The target was the addiction module antidote protein of the HigA family from Enterobacterales, the antitoxin of a toxin-antitoxin pair. The site considered here was a mostly helical surface with adjoining loops, carrying both nonpolar and charged side chains.

Target sequence, possibly a single domain of the protein: MRTEGAEPTTVGEMLSEEFLKPLKMSVYELANRMGISYNRTMDILKNKSIIKESESLALSNILNTDAYFWLNLQEHHKNWSDFQTMHLRKKNP

Starting binder, a nanobody (VHH) of 122 residues: QVQLQESGGGLVQPGGSLRLSCAASGFTSKVFMMSWVRQAPGEGREWVSSIAAASGRTYYDDSVKGRFTIARDNVKNTLYLLMDSLKSDDTAVYYCTTALQEEGTTDLPSVWGQGTQVTVSS

Predicted complex (target, then binder):
Amino acid sequence: MRTEGAEPTTVGEMLSEEFLKPLKMSVYELANRMGISYNRTMDILKNKSIIKESESLALSNILNTDAYFWLNLQEHHKNWSDFQTMHLRKKNP
Amino acid sequence: QVQLQESGGGLVQPGGSLRLSCAASGFTSKVFMMSWVRQAPGEGREWVSSIAAASGRTYYDDSVKGRFTIARDNVKNTLYLLMDSLKSDDTAVYYCTTALQEEGTTDLPSVWGQGTQVTVSS
């Protein structure tokens, strides 16, 4: 078992690199289809805040992913981040 | 039109292993996310694993992480799910699915296979 995992892909990174760029979908188009503001969409893309369940469902419908894909992606990164914090505290008791 | 066909399911004891295959046929527009999704009797569909077509990055639900491996053979257009350390909770129909972009749109319709049954029983 590996002792350290690589940083998982963030929601923003997945959305921009694996969907928006290859689709050539603008941030404005995504915001409009999600029914949220441009600024909120940019916050999600820049990983400035956690996504809400409603936003995860909107993304899944727009991008035709599993309904919980985006929340799971977020939770996976959060668990990695929490593990990194816990690992540092163990090293520095 | 892209068609997906799963195979490799079966009956296995707890702790056993299986390899699922998903053969894609037909030419497609751009393929984005290829995924395995499972559905146990009386339950909703549960995402299992994905591989991003562009980067090759893999993603796993926490319940299967470390036990399952998703892989893709781009030459054969085949997606695999290697399942180790199987548990009774893994019993489900496993579906292969992918999102496709049709040229000239930003819509991503999905294609689903018919599913393959995996049964883990003691």

All structures and outcomes came from a predictive model, and none was confirmed by experiment. Residues are numbered sequentially along each chain, without an antibody numbering scheme. Each mutant was made from and compared with the parent, meaning the best binder design up to that point.

## Mutant 1: positions 32, 57 and 109

The first mutant carried threonine in place of Phe32 in CDR1, asparagine in place of Arg57 in CDR2 and histidine in place of Pro109 in CDR3. The starting design could not be placed reliably, so the old contacts were unknown. The mutant ranked better and became the parent. Thr32 rested against target Phe19 and Leu23, while Asn57 grazed target Glu18 and His109 grazed target Asn64. This comparison could not apportion credit among the changes.

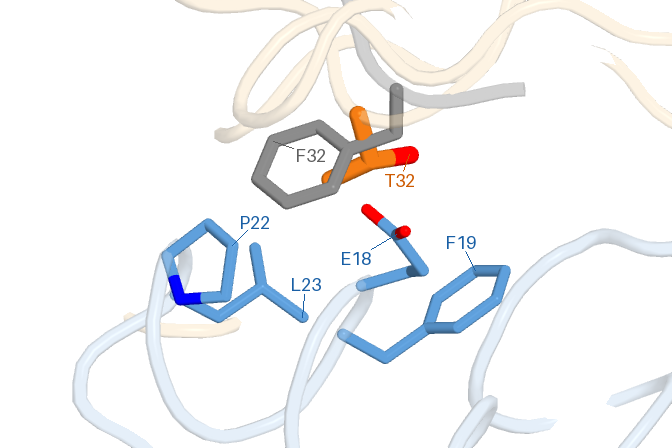
Threonine (orange) in place of Phe32 (gray), with target Glu18, Phe19, Pro22 and Leu23 in blue. These views use one predicted model apiece and draw its polar contacts as dashes; only those that persist from model to model count as bonds in the text.

## Mutant 2: position 106

Arginine was put in place of Thr106, a CDR3 residue that lay against target Met25 and Glu29 and hydrogen-bonded to Glu29 and Arg33. Predicted affinity was lower, and the parent was kept. The model no longer settled on a binding mode, perhaps because a long, positive side chain fitted poorly beside target Arg33.

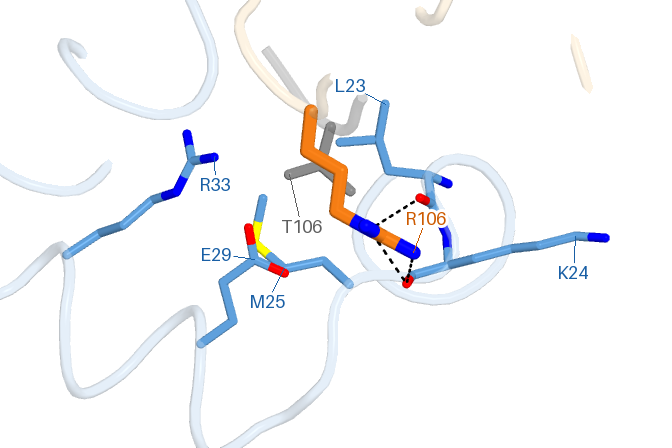
Arginine in place of Thr106, with target Met25, Glu29 and Arg33.

## Mutant 3: position 52

In CDR2, phenylalanine went in place of Ala52, whose only partner was target Glu18. This was a far better predicted binder, and it became the parent. The ring reached target Met14 and Phe19 as well as Glu18, probably burying nonpolar surface that a methyl group could not cover. That apparently outweighed losses elsewhere: binder Thr32 drew back from target Phe19 and Leu23, and binder Thr106 lost its hydrogen bond to target Arg33.

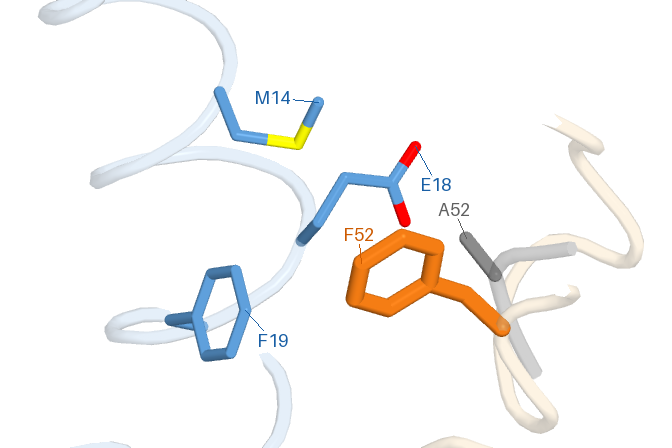
Phenylalanine in place of Ala52, with target Met14, Glu18 and Phe19.

## Mutant 4: position 57

Arginine returned in place of Asn57, which by now hydrogen-bonded to target Glu18. The mutant ranked worse, so asparagine stayed. Despite its opposite charge, Arg57 made only glancing contact with Glu18, suggesting that a well-positioned hydrogen bond mattered more here than charge.

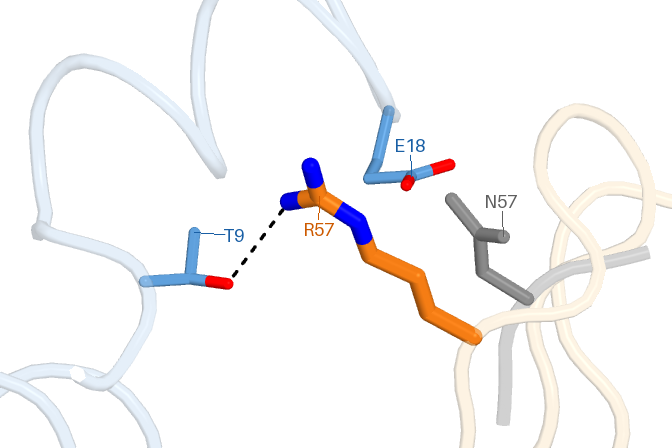
Arginine in place of Asn57, with target Thr9 and Glu18.

## Mutant 5: position 109

Phenylalanine was tried in place of His109, which only brushed target Asn64. By the model, this mutant was far less likely to bind, and it was dropped. No reliable complex emerged, and the histidine's scant contact did not explain so large a loss.

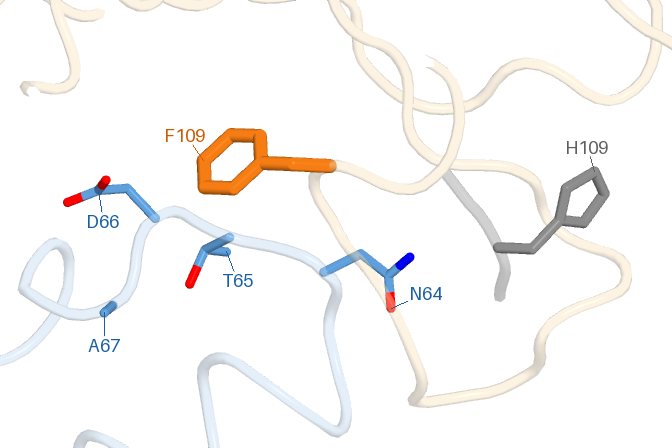
Phenylalanine in place of His109, laid onto the parent's pose, with target Asn64, Thr65 and Asp66.

## Mutant 6: positions 101, 103 and 107

CDR3 received histidine in place of Gln101, alanine in place of Glu103 and isoleucine in place of Asp107. Gln101 had leaned on target Leu23 and hydrogen-bonded to its backbone, Glu103 had lacked a steady partner, and Asp107 had formed a salt bridge with target Arg33. Predicted affinity was about the same, and the parent remained.

His101 still met Leu23, Ala103 stayed free and Ile107 hardly reached Arg33. Binder Thr32 and Leu108 gained contact with target Phe19, binder Tyr59 left target Glu18 to hydrogen-bond with Thr9, and binder Asp62 parted from target His76. Gains and losses may have cancelled.

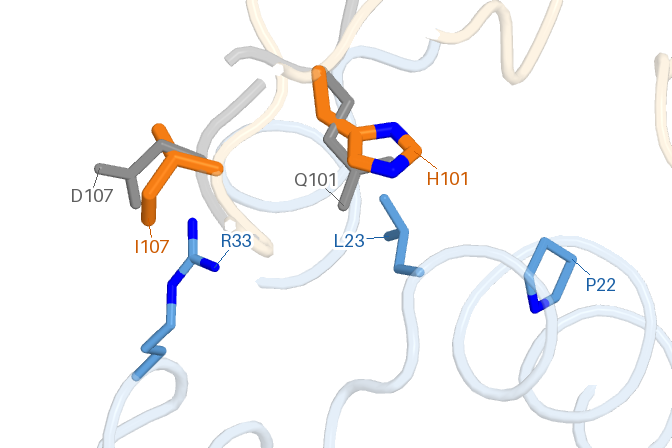
Histidine in place of Gln101 and isoleucine in place of Asp107, with target Pro22, Leu23 and Arg33.

## Mutant 7: positions 52, 59 and 110

This mutant combined lysine in place of Phe52, leucine in place of Tyr59 (CDR2) and asparagine in place of Ser110 (CDR3). On the target, Phe52 had covered Met14, Glu18 and Phe19; Tyr59 had lain against Thr9, Met14 and Glu18, hydrogen-bonding to the last; and Ser110 had hydrogen-bonded to Asn64. The mutant ranked far worse and was discarded. Its placement was uncertain. A charge on the nonpolar patch under Phe52 was a plausible cause, though the other changes could have contributed.

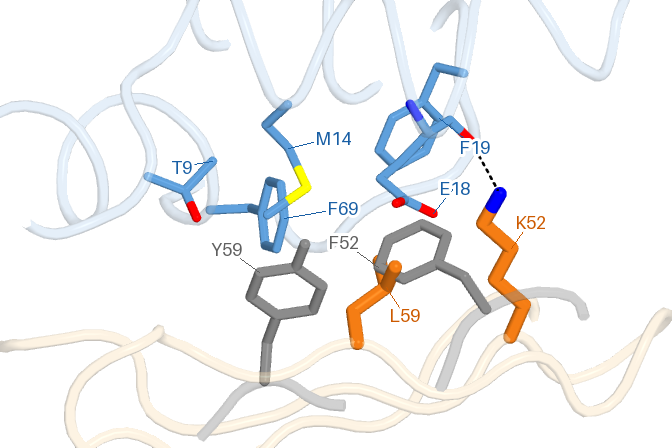
Leucine in place of Tyr59 and lysine in place of Phe52, with target Thr9, Met14, Glu18 and Phe19.

## Mutant 8: position 32

Phenylalanine returned in place of Thr32, which now only skimmed target Leu23. Predicted affinity was higher, making this the new parent. The ring lay against target Phe19, Pro22 and Leu23. Covering this hydrophobic cluster seemed worth more than the hydrogen bond lost between binder Gln101 and the backbone of target Leu23.

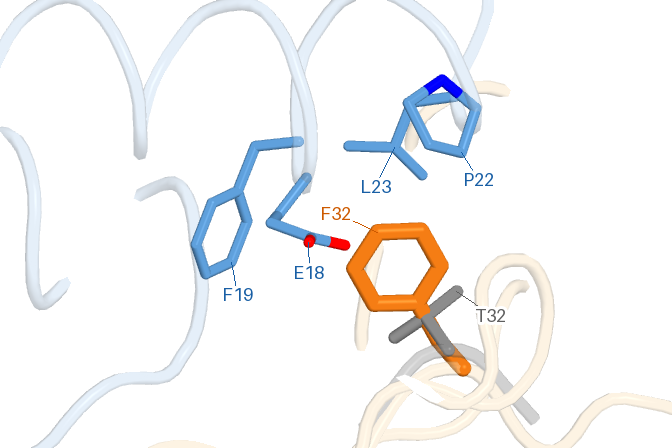
Phenylalanine in place of Thr32, with target Phe19, Pro22 and Leu23.

## Mutant 9: position 32

Valine went in place of Phe32, the ring over target Phe19, Pro22 and Leu23. It gave a poorer predicted binder and was not kept. Val32 made only faint contact with target Glu18, Phe19 and Leu23, and was probably too short for the cluster. Binder Gln101 regained its hydrogen bond, while binder Tyr59 lost its packing against target Glu18.

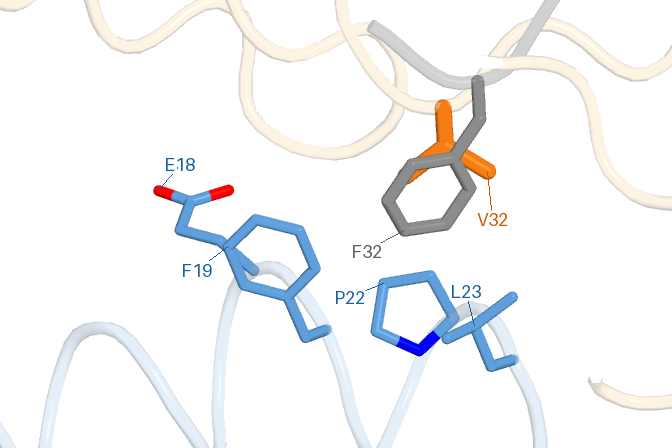
Valine in place of Phe32, with target Glu18, Phe19, Pro22 and Leu23.

## Mutant 10: positions 57, 59 and 107

The changes were aspartate in place of Asn57, phenylalanine in place of Tyr59 and leucine in place of Asp107. Asn57 and Tyr59 had both hydrogen-bonded to target Glu18, and Asp107 had paired with target Arg33. The mutant ranked worse, leaving the parent in place. Asp57 set a negative charge against Glu18, Phe59 kept the ring contacts without the hydrogen bond, and Leu107 scarcely met Arg33. Repulsion and lost polar bonds were both likely costs, but could not be separated.

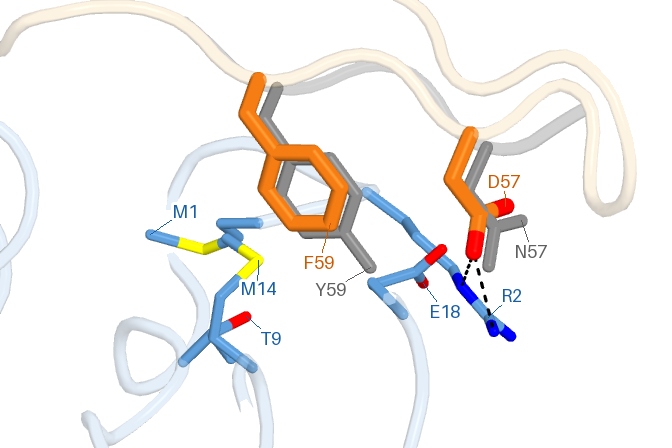
Phenylalanine in place of Tyr59 and aspartate in place of Asn57, with target Thr9, Met14 and Glu18.

## Mutant 11: position 55

Arginine was put in place of Ser55, another CDR2 residue hydrogen-bonded to target Glu18. The model judged binding less likely, and serine was retained. Arg55 formed salt bridges with target Glu17 and Glu18, and binder Asn57 gained packing against Glu18, so the contacts did not explain the result. Ordering and desolvating a long side chain may have cost more than the bridges returned.

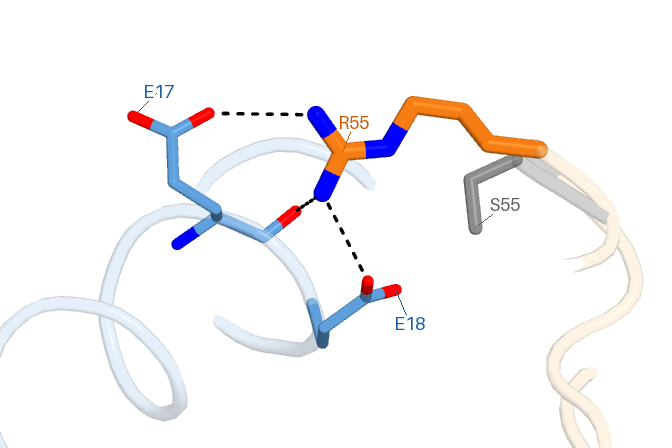
Arginine in place of Ser55, with target Glu17 and Glu18.

## Mutant 12: position 59

Next came arginine in place of Tyr59, which spanned target Thr9, Met14 and Glu18 and hydrogen-bonded to the glutamate. Predicted affinity was far lower, and the change was rejected. The nanobody had no dependable position on the target. A flexible, charged chain presumably could not replace the ring's flat packing surface.

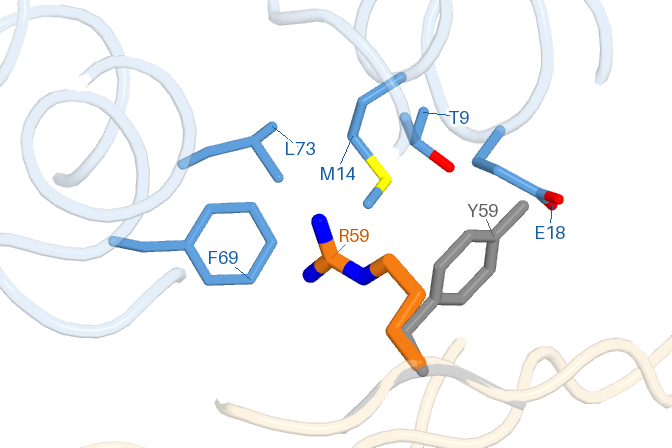
Arginine in place of Tyr59, laid onto the parent's pose, with target Thr9, Met14 and Glu18.

## Mutant 13: position 32

Lysine was tried in place of Phe32, which covered target Phe19, Pro22 and Leu23. The result was a far poorer predicted binder, and the parent stood. Lys32 merely brushed Leu23, although binder Gln101 recovered its hydrogen bond. The charged tip was probably ill suited to such a nonpolar surface.

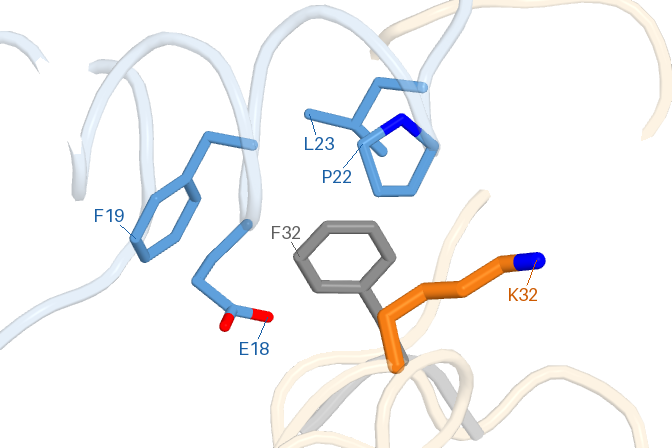
Lysine in place of Phe32, with target Phe19, Pro22 and Leu23.

## Mutant 14: position 108

In CDR3, methionine went in place of Leu108, which nestled against target Leu23, Leu63 and Asn64. The mutant ranked about level with the parent, which was kept. Met108 met the same residues, as might be expected of a flexible, nonpolar side chain of similar volume.

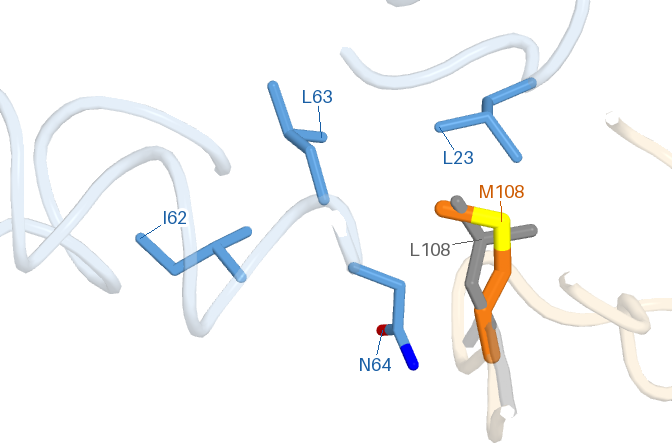
Methionine in place of Leu108, with target Leu23, Leu63 and Asn64.

## Mutant 15: position 57

Histidine was put in place of Asn57, a hydrogen-bond partner of target Glu18. Predicted affinity was essentially unchanged, and asparagine stayed. His57 preserved the bond and also lay against Glu18, consistent with this position needing a suitably placed donor more than added contact.

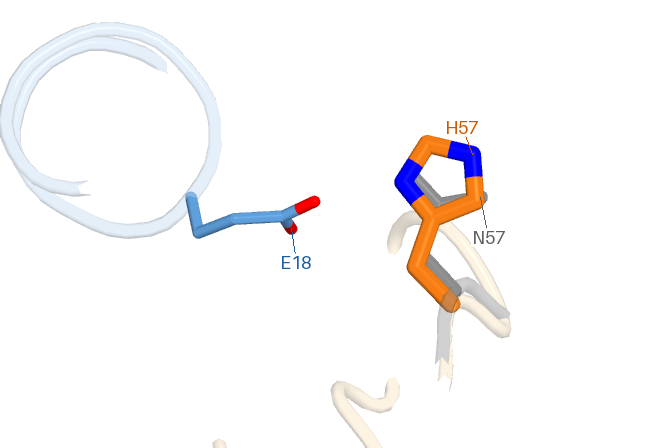
Histidine in place of Asn57, with target Glu18.

## Mutant 16: position 108

Tyrosine went in place of Leu108, the neighbour of target Leu23, Leu63 and Asn64. This mutant ranked far worse and was set aside. Tyr108 kept those contacts and added hydrogen bonds to the backbone of Leu63 and Asn64, while binder Phe32 gained contact with target Glu18. The contacts left the loss unexplained, though the rigid ring may have been too bulky.

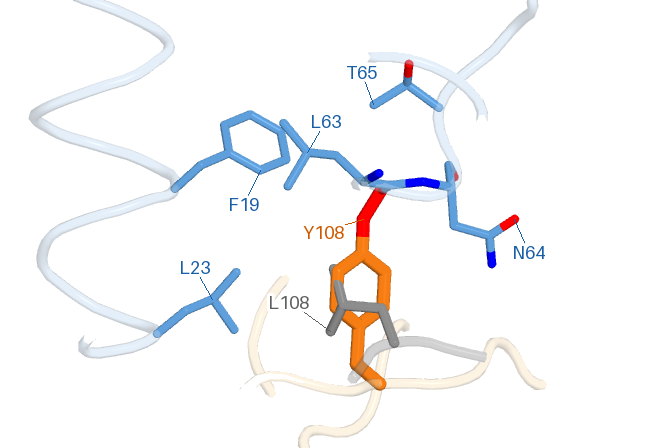
Tyrosine in place of Leu108, with target Leu23, Leu63 and Asn64.

## Mutant 17: position 32

Leucine was tried in place of Phe32, again facing target Phe19, Pro22 and Leu23. By the model, binding was about as likely as before, and the parent remained. Leu32 reached the whole cluster, and binder Gln101 regained its hydrogen bond. Nonpolar reach thus appeared to matter more than aromaticity.

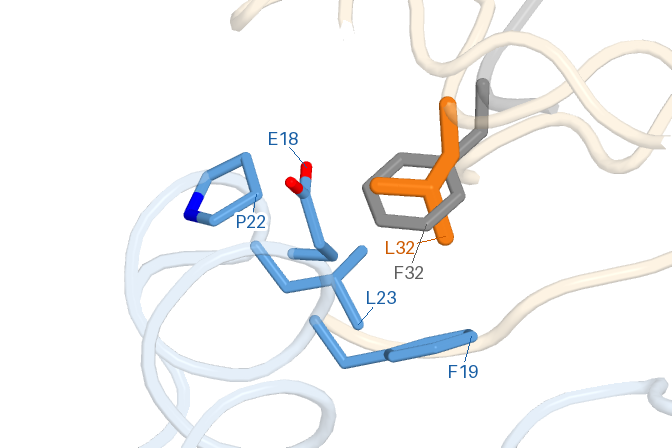
Leucine in place of Phe32, with target Phe19, Pro22 and Leu23.

## Mutant 18: positions 32, 59 and 106

This mutant had tryptophan in place of Phe32, asparagine in place of Tyr59 and tyrosine in place of Thr106. On the target, Phe32 had touched Phe19, Pro22 and Leu23; Tyr59 had touched Thr9, Met14 and Glu18; and Thr106 had touched Met25 and Glu29. Predicted affinity was far lower, and none of the changes was kept. The model found no convincing complex. Crowding at 32 or 106, or losing the ring at 59, could each have been responsible.

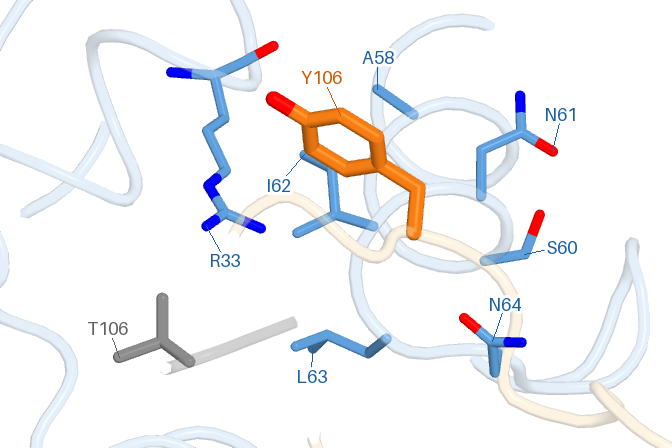
Tyrosine in place of Thr106, laid onto the parent's pose, with target Arg33, Asn61, Ile62 and Leu63.

## Mutant 19: position 106

Valine went in place of Thr106, which lay against target Met25 and Glu29 and hydrogen-bonded to the latter. The ranking hardly moved, and threonine was retained. Val106 kept only the Met25 contact, suggesting that compact shape counted for more than the hydroxyl.

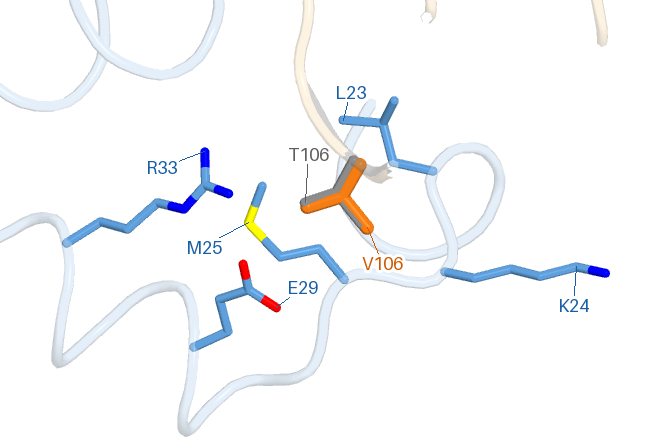
Valine in place of Thr106, with target Met25, Glu29 and Arg33.

## The resulting design

Mutant 8 was the best overall, ranking far better than the start and giving a confidently predicted interface. It differed from the start at Phe52, Asn57 and His109.

Its sequence: QVQLQESGGGLVQPGGSLRLSCAASGFTSKVFMMSWVRQAPGEGREWVSSIFAASGNTYYDDSVKGRFTIARDNVKNTLYLLMDSLKSDDTAVYYCTTALQEEGTTDLHSVWGQGTQVTVSS

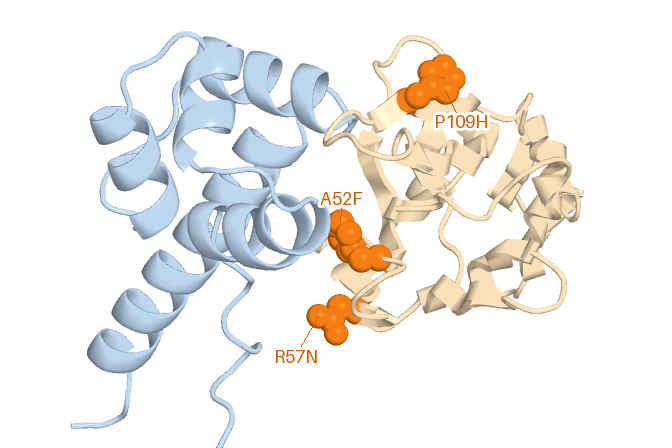
The whole final complex, with the target pale blue, the binder pale orange and the side chains that differ from the start as orange spheres.

## What the predictions favored

The predictions favored nonpolar cover for the target's hydrophobic surface. On the binder, this meant phenylalanine at 52 against target Met14 and Phe19; phenylalanine or leucine at 32 against target Phe19, Pro22 and Leu23; and leucine or methionine at 108 against target Leu23 and Leu63. Around target Glu18 they favored neutral hydrogen-bond donors: serine at 55, asparagine or histidine at 57, and tyrosine at 59, whose ring also covered target Thr9 and Met14. Binder position 106 suited a compact threonine or valine beside target Met25.

Other modelled contacts were never tested singly. Binder Met33 met target Phe19, framework Trp47 met target Asp66 and Phe69, and framework Asp62 met target His76. In CDR3, Gln101, Asp107 and Ser110 engaged target Leu23, Arg33 and Asn64, respectively.

The predictions disfavored short or charged side chains at binder position 32, alanine at 52, tyrosine at 108 and phenylalanine at 109. Aspartate at 57 was suspect, although tried only in combination. Arginine ranked worse at 55, 57, 59 and 106, so a nearby target glutamate was not reason enough to add a positive charge.